The target is a DUF192 domain-containing protein from Verrucomicrobiota, and the sequence used here may be just one domain of it. The site spans a short, charged helix, neighbouring strands, and loops rich in aromatic and basic residues.

Target sequence: MNKLLRHIILFLAVLLSACDDKTRNKNDGPKTRFSIQVGDKTVQARITCTEKERQRGLMHVKSMPENEGMLFLARKPEKHGFWMKNTLIPLDIGYFCSDGLLREVHPMYPRNLDSVHSLRDDIRYALEMNQGWFQQNGIIPGARLGLDSVADAIRRRGYSPNLWID

Starting design, an 88-residue minibinder: DDDDDVIVLSFDEDDAESEIRRLEKLLGGRDFEIFPGGRSFDRVYVILRKDFLDDDKFKKLQKLVDDYLDNDDDDEFDFEEVFKILSD

Folding the sequences together gives this model.
């Protein structure tokens, strides 16, 4: 291999590695954790953009770091129910209205197929965290989901925030 | 474990009536549970219990659902394979 071709291949390999690193950091997918504001706290949450992602949820997760979670997005406000099929760790679910206000927090127990329903019929977002997280962080009903941080995560996933944020 | 003894199928609300009729026909009118609007995204959920299926059919369906949910592809669930498995 001549020296020029070898230098071109090495340069392209370095460029591809740098682009791949930047692309992986910028090409966000279903497993990317986004910084999401919840009251005065920041969580590292995956967001659900597709029906497969919503159905999968946190199934088969054996442990989750304290500040990690999953944010579920509904296209319109409605009554929601979440279950724990194939879900191995105890969770709490926080139900938020369209304005980002937390209205309800409910415990959810591993492998329980009974749905944990919202009491309200105007829920737009649901956040699953390790059980105890809301209490430990002083996040109670009235705390605000940072919708600007959610909108940024939606854009980074390649979607329009208008699908889920008014 | 109750969780391991069920399979959940998720149908678009618009397709659910016809797909449920197909299931009823294939299962000979066996009881299965229907949850409208489970995660409230215009879905109808059907719960198939292990006790209502042959062990072989249950394992095949469980694998089909688990493989779909475990992959990161933006594919759709293969309902025709469900009906094929049930009709064996």
């Amino acid at each position: 291999m001549n020296k020029l071709l070898r230098h071109i291949i090495l340069f392209l390999a370095v460029l591809l590695s740098a682009c791949d690193d930047k692309t992986r950091n910028k090409n966000d997918g279903p497993k990317t954790r986004f910084s999401i504001q919840v009251g005065d706290k920041t969580v590292q949450a995956r967001i659900t953009c597709t029906e497969k992602e919503r159905q999968r949820g946190l199934m088969h997760v054996k442990s989750m770091p304290e500040n990690e979670g999953m944010l579920f997005l509904a296209r319109k406000p409605e009554k929601h129910g979440f279950w724990m099929k194939n879900t191995l760790i105890p969770l709490d679910i926080g139900y938020f209205c369209s304005d980002g206000l937390l209205r309800e927090v409910h415990p959810m127990y591993p492998r329980n197929l009974d749905s944990v329903h919202s009491l309200r019929d105007d829920i737009r977002y649901a956040l699953e965290m390790n059980q105890g997280w809301f209490q430990q962080n002083g996040i109670i009903p009235g705390a605000r989901l940072g919708l600007d941080s959610v909108a940024d995560a939606i854009r980074r996933r390649g979607y329009s925030p208008n699908l889920w944020i008014d | 474990d109750d969780d391991d003894d069920v399979i959940v199928l998720s149908f678009d609300e618009d397709d659910a009536e016809s797909e449920i009729r197909r299931l009823e026909k294939l299962l000979g009118g066996r009881d299965f549970e229907i949850f409208p609007g489970g995660r409230s995204f215009d879905r109808v959920y059907v719960i198939l219990r292990k006790d209502f299926l042959d062990d072989d059919k249950f394992k095949k369906l469980q694998k089909l659902v688990d493989d779909y949910l475990d992959n990161d592809d933006d594919d759709e669930f293969d309902f025709e394979e469900v009906f094929k498995i049930l009709s064996d």

Every structure and binding effect here comes from computation, not measurement. Each round edits the running best. Edited residues are the binder's, and the residues they contact are the target's.

## Round 1: F41G

The binder's loop residue F41 rests against the target's R54, L73, A74 and H80. How does F41G look for binding?

Poor: predicted binding deteriorates, and no reliable pose emerges. Glycine probably leaves this largely nonpolar patch uncovered while loosening the loop.

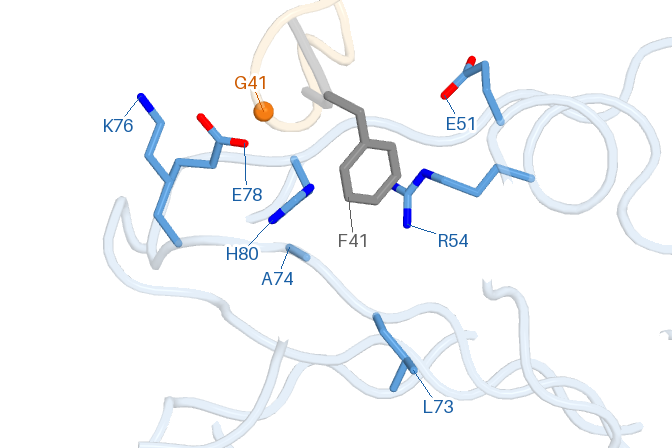
F41G near the target's R54, L73, A74 and H80, with the old side chain gray, the new one orange and target residues blue. Here and below, any dashes link polar atoms that lie close in one sampled model; the text counts only contacts that most of the models share.

## Round 2: S40D/Y68W/D70T

Loop residue S40 touches the target's E78 and H80 and hydrogen-bonds to K79's backbone. In the binder's second helix, Y68 holds K52 and D70 grazes R56. Is S40D/Y68W/D70T a tighter or looser binder?

Neither; predicted affinity roughly matches the running best. D40 only brushes E78, W68 keeps K52 and adds Q55, and T70 stays peripheral. Losses and gains may cancel.

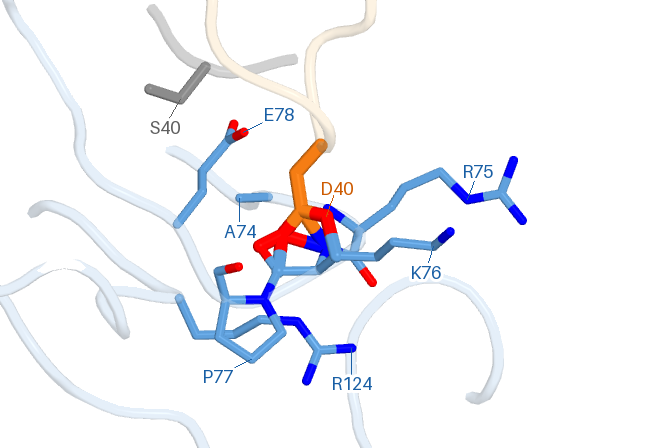
S40D beside the target's K76, P77 and E78.

## Round 3: S40F

Consider S40F, at the same serine beside the target's E78, K79 and H80. Does it raise, lower or preserve binding?

It lowers predicted binding, leaving the pose uncertain. Aspartate was tolerated here alongside other edits, so the ring's bulk may be the trouble.

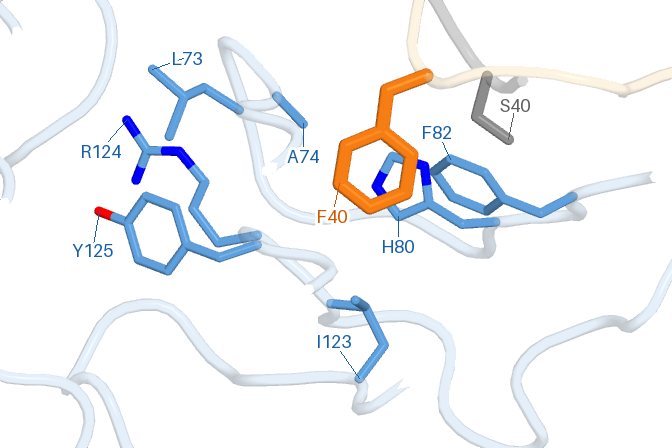
S40F with the target's L73, A74, H80 and F82.

## Round 4: F41N/Y45F/D70R

F41 covers the target's L73 and A74, while strand residue Y45 skims E51 and D70 skims R56. What does F41N/Y45F/D70R do to complex formation?

It is predicted to leave it about the same. N41 touches E78 and hydrogen-bonds to K79's backbone, while F45 and R70 make only glancing contact. Polar contacts unavailable to glycine may offset the missing ring.

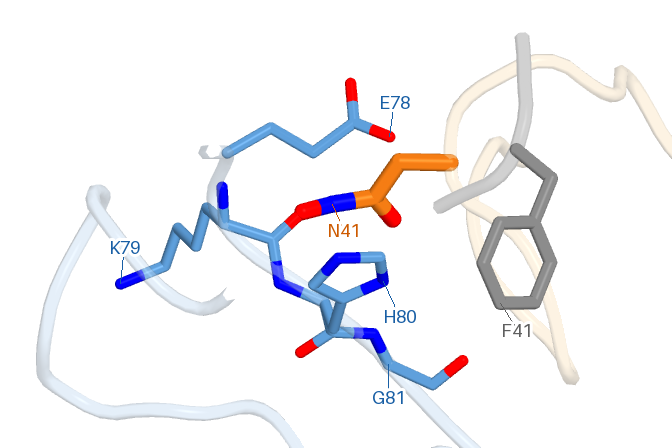
F41N alongside the target's E78, K79 and H80.

## Round 5: Y45L/Y68W/D73Y

Y45 lies at the fringe of the target's E51, and both Y68 and loop residue D73 hydrogen-bond to K52 through their backbones. Which way does affinity move with Y45L/Y68W/D73Y?

Essentially nowhere, by prediction. L45 has no lasting contact, and W68 again reaches Q55. Both backbone bonds survive, which may explain the tolerance for new side chains.

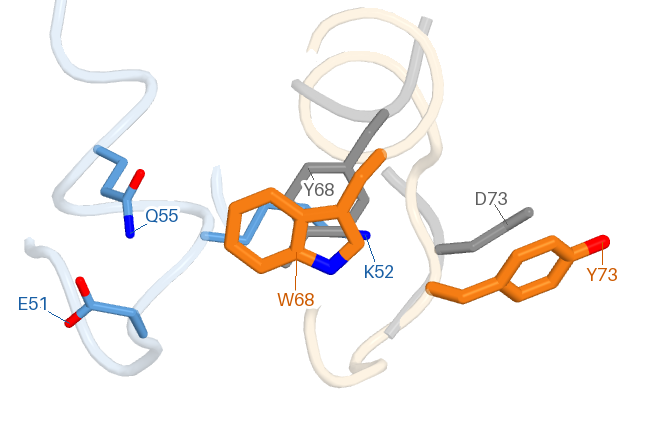
Y68W and D73Y around the target's E51, K52 and Q55.

## Round 6: S10T/Y45K/L69H

Strand residues S10 and Y45 lightly touch the target's E51, S10 also brushes Q55, and helix residue L69 bonds to R56 through its backbone. How would you describe the impact of S10T/Y45K/L69H?

Strongly negative, most likely, with no dependable pose. Lysine may be unwelcome near this basic target, or histidine may fit poorly against its helix, but the edits cannot be separated.

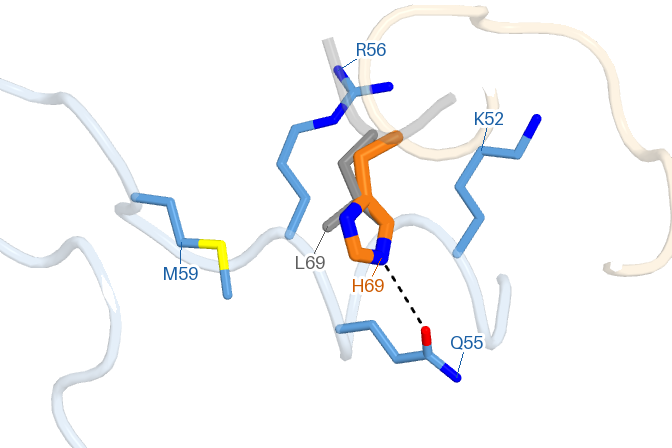
L69H facing the target's K52, Q55, R56 and M59.

## Round 7: R43M

R43, on the binder's third strand, lies against the target's E51 and forms a salt bridge with it. How does R43M look?

Unremarkable, with predicted binding about unchanged. Methionine gives up the salt bridge but still leans on E51, suggesting that a long, flexible chain matters more than charge.

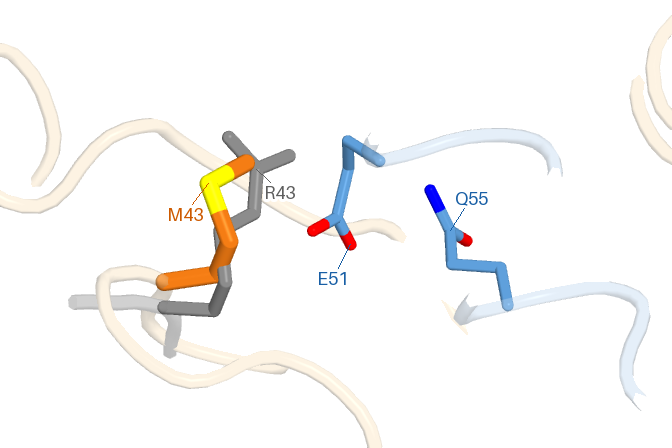
R43M next to the target's E51 and Q55.

## Round 8: G38R

Loop residue G38 hardly reaches the target's G81. Does G38R bind more tightly or more loosely than the running best?

More tightly, the prediction says, and the edit is kept. R38 lies against W83 and hydrogen-bonds to S115 and L113's backbone. Arginine probably suits this spot by offering both a surface for the ring and hydrogen-bond donors.

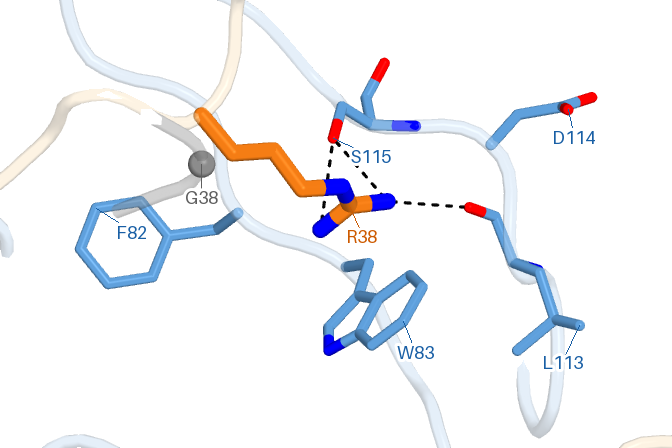
G38R with the target's W83, L113 and S115.

## Round 9: D1M/D2N/D73E

In the running best, the N-terminal D1 and D2 have no lasting target contact, and D73 bonds to K52 through its backbone. Does D1M/D2N/D73E raise, lower or preserve binding?

It raises predicted binding, and all three edits carry forward. M1 settles on L113, N2 brushes it, and E73 keeps the backbone bond. The binder's E13 also gains a salt bridge to the target's K76. The new hydrophobic contact plausibly helps, though no edit is tested alone.

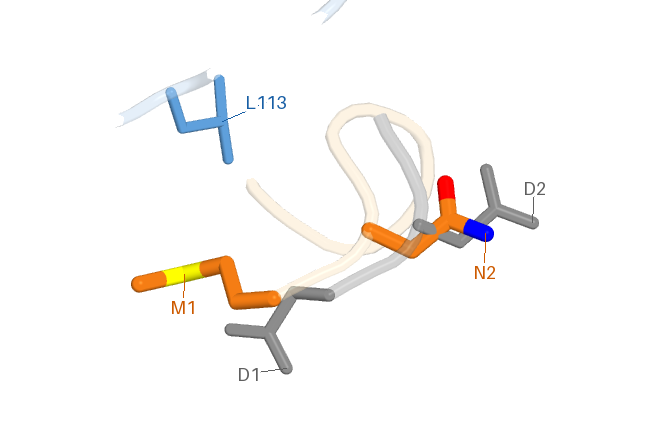
D1M and D2N near the target's L113.

## Round 10: R22E/F41S/R43Y

R22, in the first helix, has no steady partner. F41 now fills a pocket lined by the target's R54, F72, L73, A74, H80 and F82, and R43 pairs with E51. What does R22E/F41S/R43Y mean for complex formation?

It is predicted to be disfavoured. S41 hydrogen-bonds to K76 and E78, Y43 touches E51 without a salt bridge, and E22 remains uninvolved. The binder's E13 and D42 lose their bridges to the target's K76. The vacated pocket and the ring at 43 could both contribute.

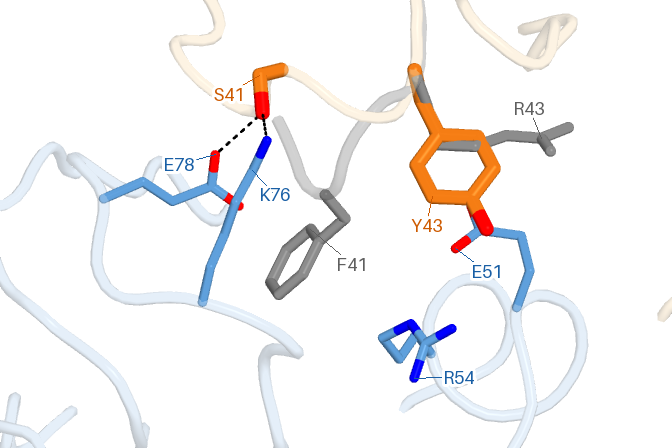
F41S and R43Y among the target's E51, R54, K76 and E78.

## Round 11: R39M

Loop residue R39 now sits near the target's K76, positive beside positive. Where does affinity go with R39M?

It is expected to stay put. Methionine removes the like-charge pairing but only skims E78, apparently finding little to bury itself against in this pose.

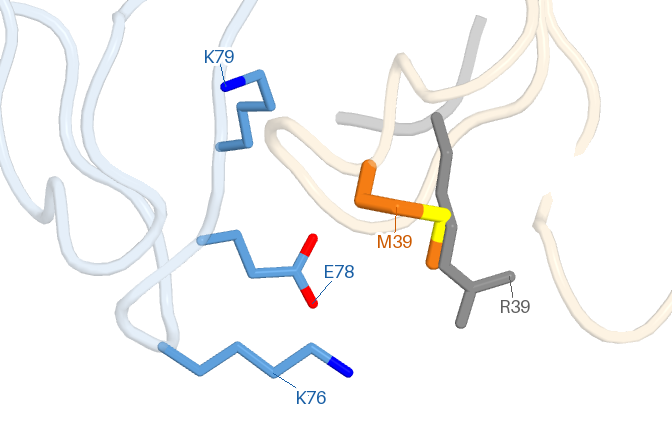
R39M near the target's K76, E78 and K79.

## Round 12: R43F

R43 still forms its salt bridge with the target's E51. What is the impact of R43F?

Negative, most likely. F43 touches E51, but the binder's Y45 loses a hydrogen bond to that residue, and its D42 loses the bridge to the target's K76. A rigid ring may disturb its neighbours more than methionine does.

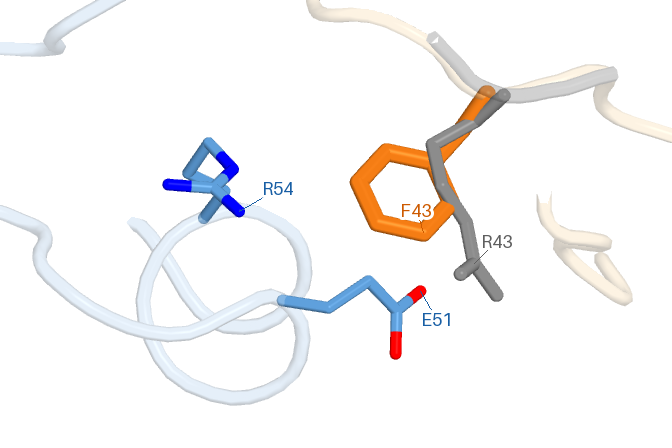
R43F beside the target's E51 and R54.

## Round 13: D4E/V6N/L69G

N-terminal D4 pairs with the target's R111. Strand residue V6 touches K85 and L113, with a backbone bond to K85, while L69 contacts Q55 and R56. How does D4E/V6N/L69G look?

Very poor: predicted binding falls sharply, and no pose can be trusted. Two hydrophobic contacts are exchanged at once, and glycine can weaken a helix, so several causes are plausible.

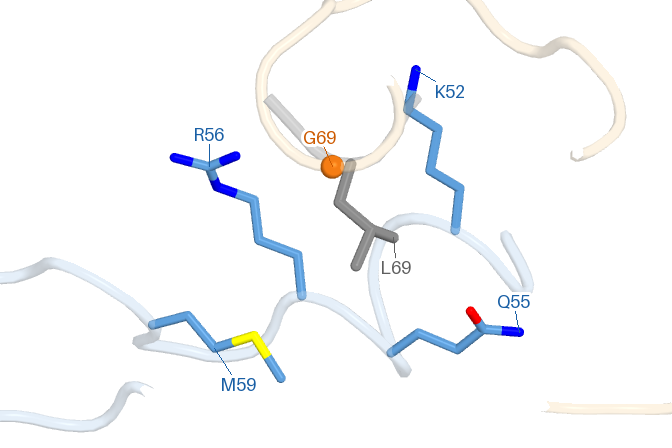
L69G opposite the target's Q55, R56 and M59.

## Round 14: R43S

R43S shortens the side chain that pairs with the target's E51. Tighter or looser?

Looser, as modelled. Serine scarcely reaches E51, and the same contacts from the binder's D42 and Y45 disappear as with phenylalanine. This position seems to need reach as well as flexibility.

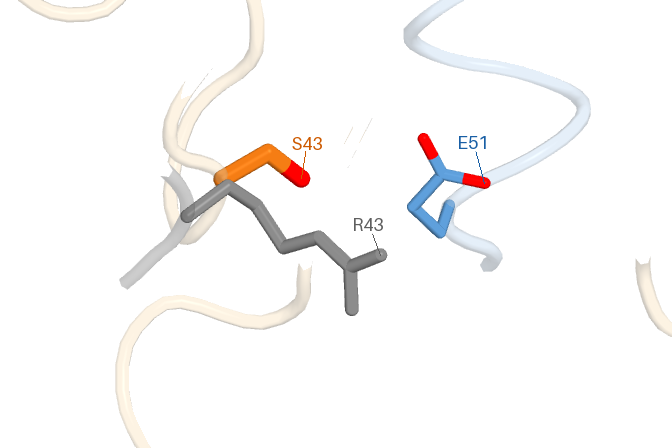
R43S and the target's E51.

## Round 15: E13D

E13, in the binder's first helix, forms a salt bridge with the target's K76. Does E13D raise, lower or preserve binding?

It lowers computed binding. D13 keeps the charge but has no steady contact, probably because it is one methylene too short to reach the lysine.

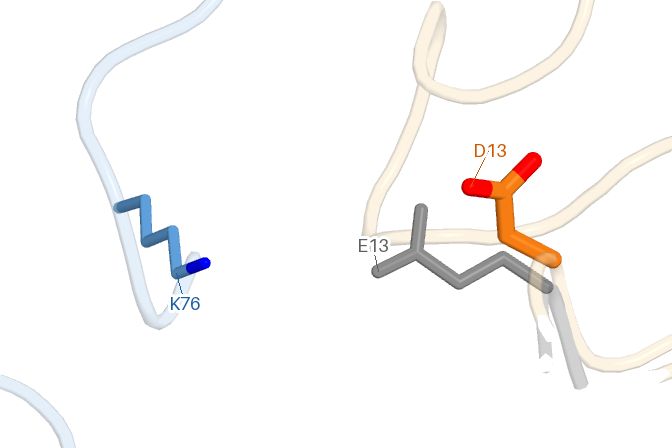
E13D and the target's K76.

## Round 16: R39M/F41S/L53M

R39 sits near the target's K76, F41 occupies the pocket around F72 and F82, and loop residue L53 has no steady contact. How does R39M/F41S/L53M affect complex formation?

It is predicted to be strongly favoured, and this becomes the running best. The pose shifts, and M39 takes over the pocket, contacting F72, L73, A74, H80 and F82 and reaching Y125 and A126. S41 hydrogen-bonds to E78, and the binder's R38 bonds to the backbone of the target's R54. The salt bridges to K76 are lost.

R39M alone changed little, and F41S appeared in a variant predicted to bind less well. Together, they seem to cooperate, with serine making room for methionine. M53 has no steady contact, though an indirect role remains possible.

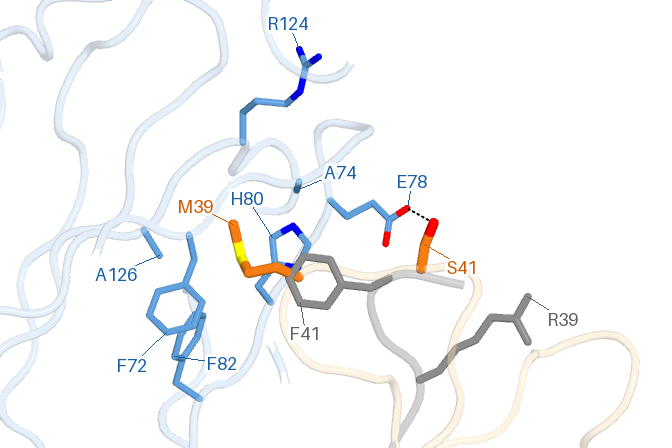
R39M and F41S with the target's F72, A74, E78, H80, F82 and A126.

## Round 17: N2E/S41K/L69D

N2 grazes the target's L113, S41 hydrogen-bonds to E78, and L69 rests on Q55. Which way does affinity move with N2E/S41K/L69D?

Steeply downward, by prediction. E2 still grazes L113, K41 touches E78 without the hydrogen bond, and D69 trades Q55 for a backbone bond to R56. The binder's S10 also loses its bond to the target's E51. Every variant replacing L69 has fared much worse, which casts suspicion on that change without isolating it.

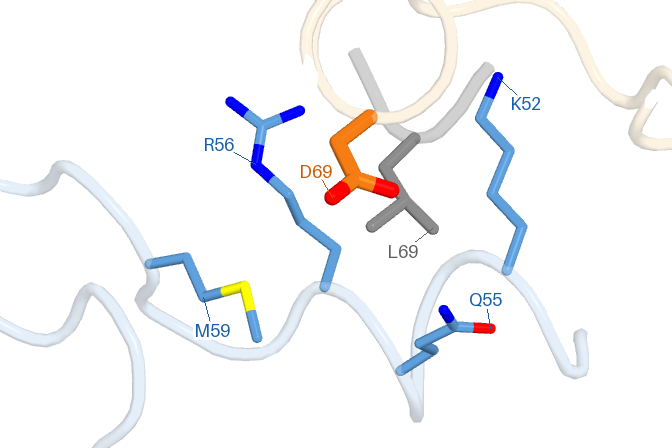
L69D by the target's Q55, R56 and M59.

## Round 18: D66E

D66, in the second helix, has no lasting target contact. What is the impact of D66E?

Negligible, most likely, so the running best stands. The longer acid just brushes the target's N86, probably too lightly to matter.

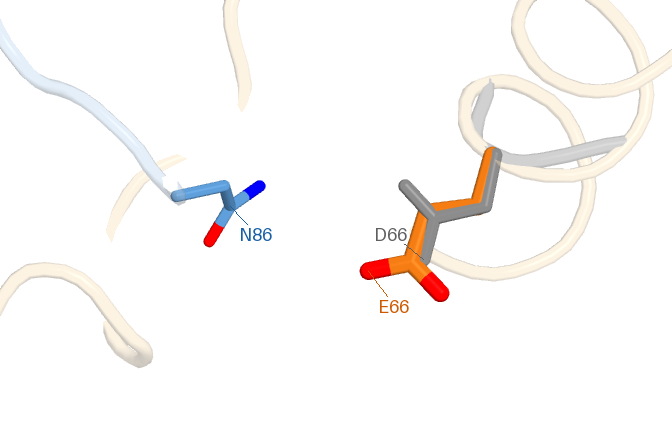
D66E near the target's N86.

## What this target wants

The best design comes from round 16 and is predicted to bind far better than the start. It carries D1M/D2N/G38R/R39M/F41S/L53M/D73E.

Final sequence: MNDDDVIVLSFDEDDAESEIRRLEKLLGGRDFEIFPGRMSSDRVYVILRKDFMDDDKFKKLQKLVDDYLDNDEDDEFDFEEVFKILSD

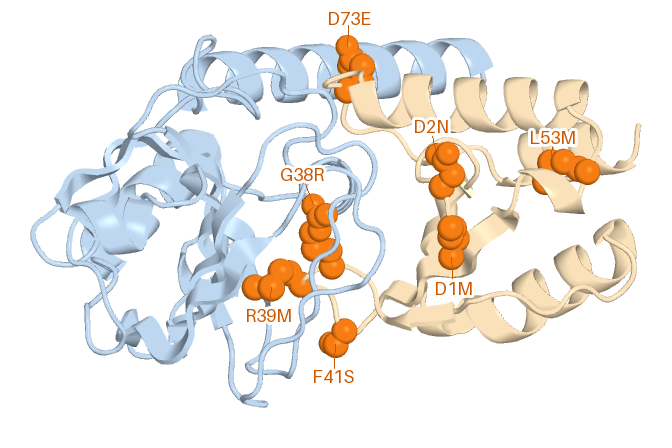
The final complex, with the target pale blue, the binder pale orange and side chains that differ from the start as orange spheres.

The predictions favour a hydrophobic side chain in the target's pocket around F72, L73, A74 and F82, best supplied here by the binder's M39 with a small, polar S41 nearby. They also favour arginine at binder position 38, which in the final pose touches the target's F72 and F82 and bonds to the backbones of R54 and W83. Position 43 prefers a long, flexible chain against the target's E51.

Around this core, the binder's V8, F35 and I47 cover the target's W83, its M1 and V6 cover L113, and its acidic D3, D4 and D75 pair with K85, R111 and K52. Binder positions 68 and 73 hold K52 through their backbones and appear tolerant of substitution.

The predictions argue against emptying the pocket with nothing to compensate, a bulky ring at 40, and aromatic or short side chains at 43. The binder's V6 and L69 also look worth keeping, although that evidence comes only from combined edits.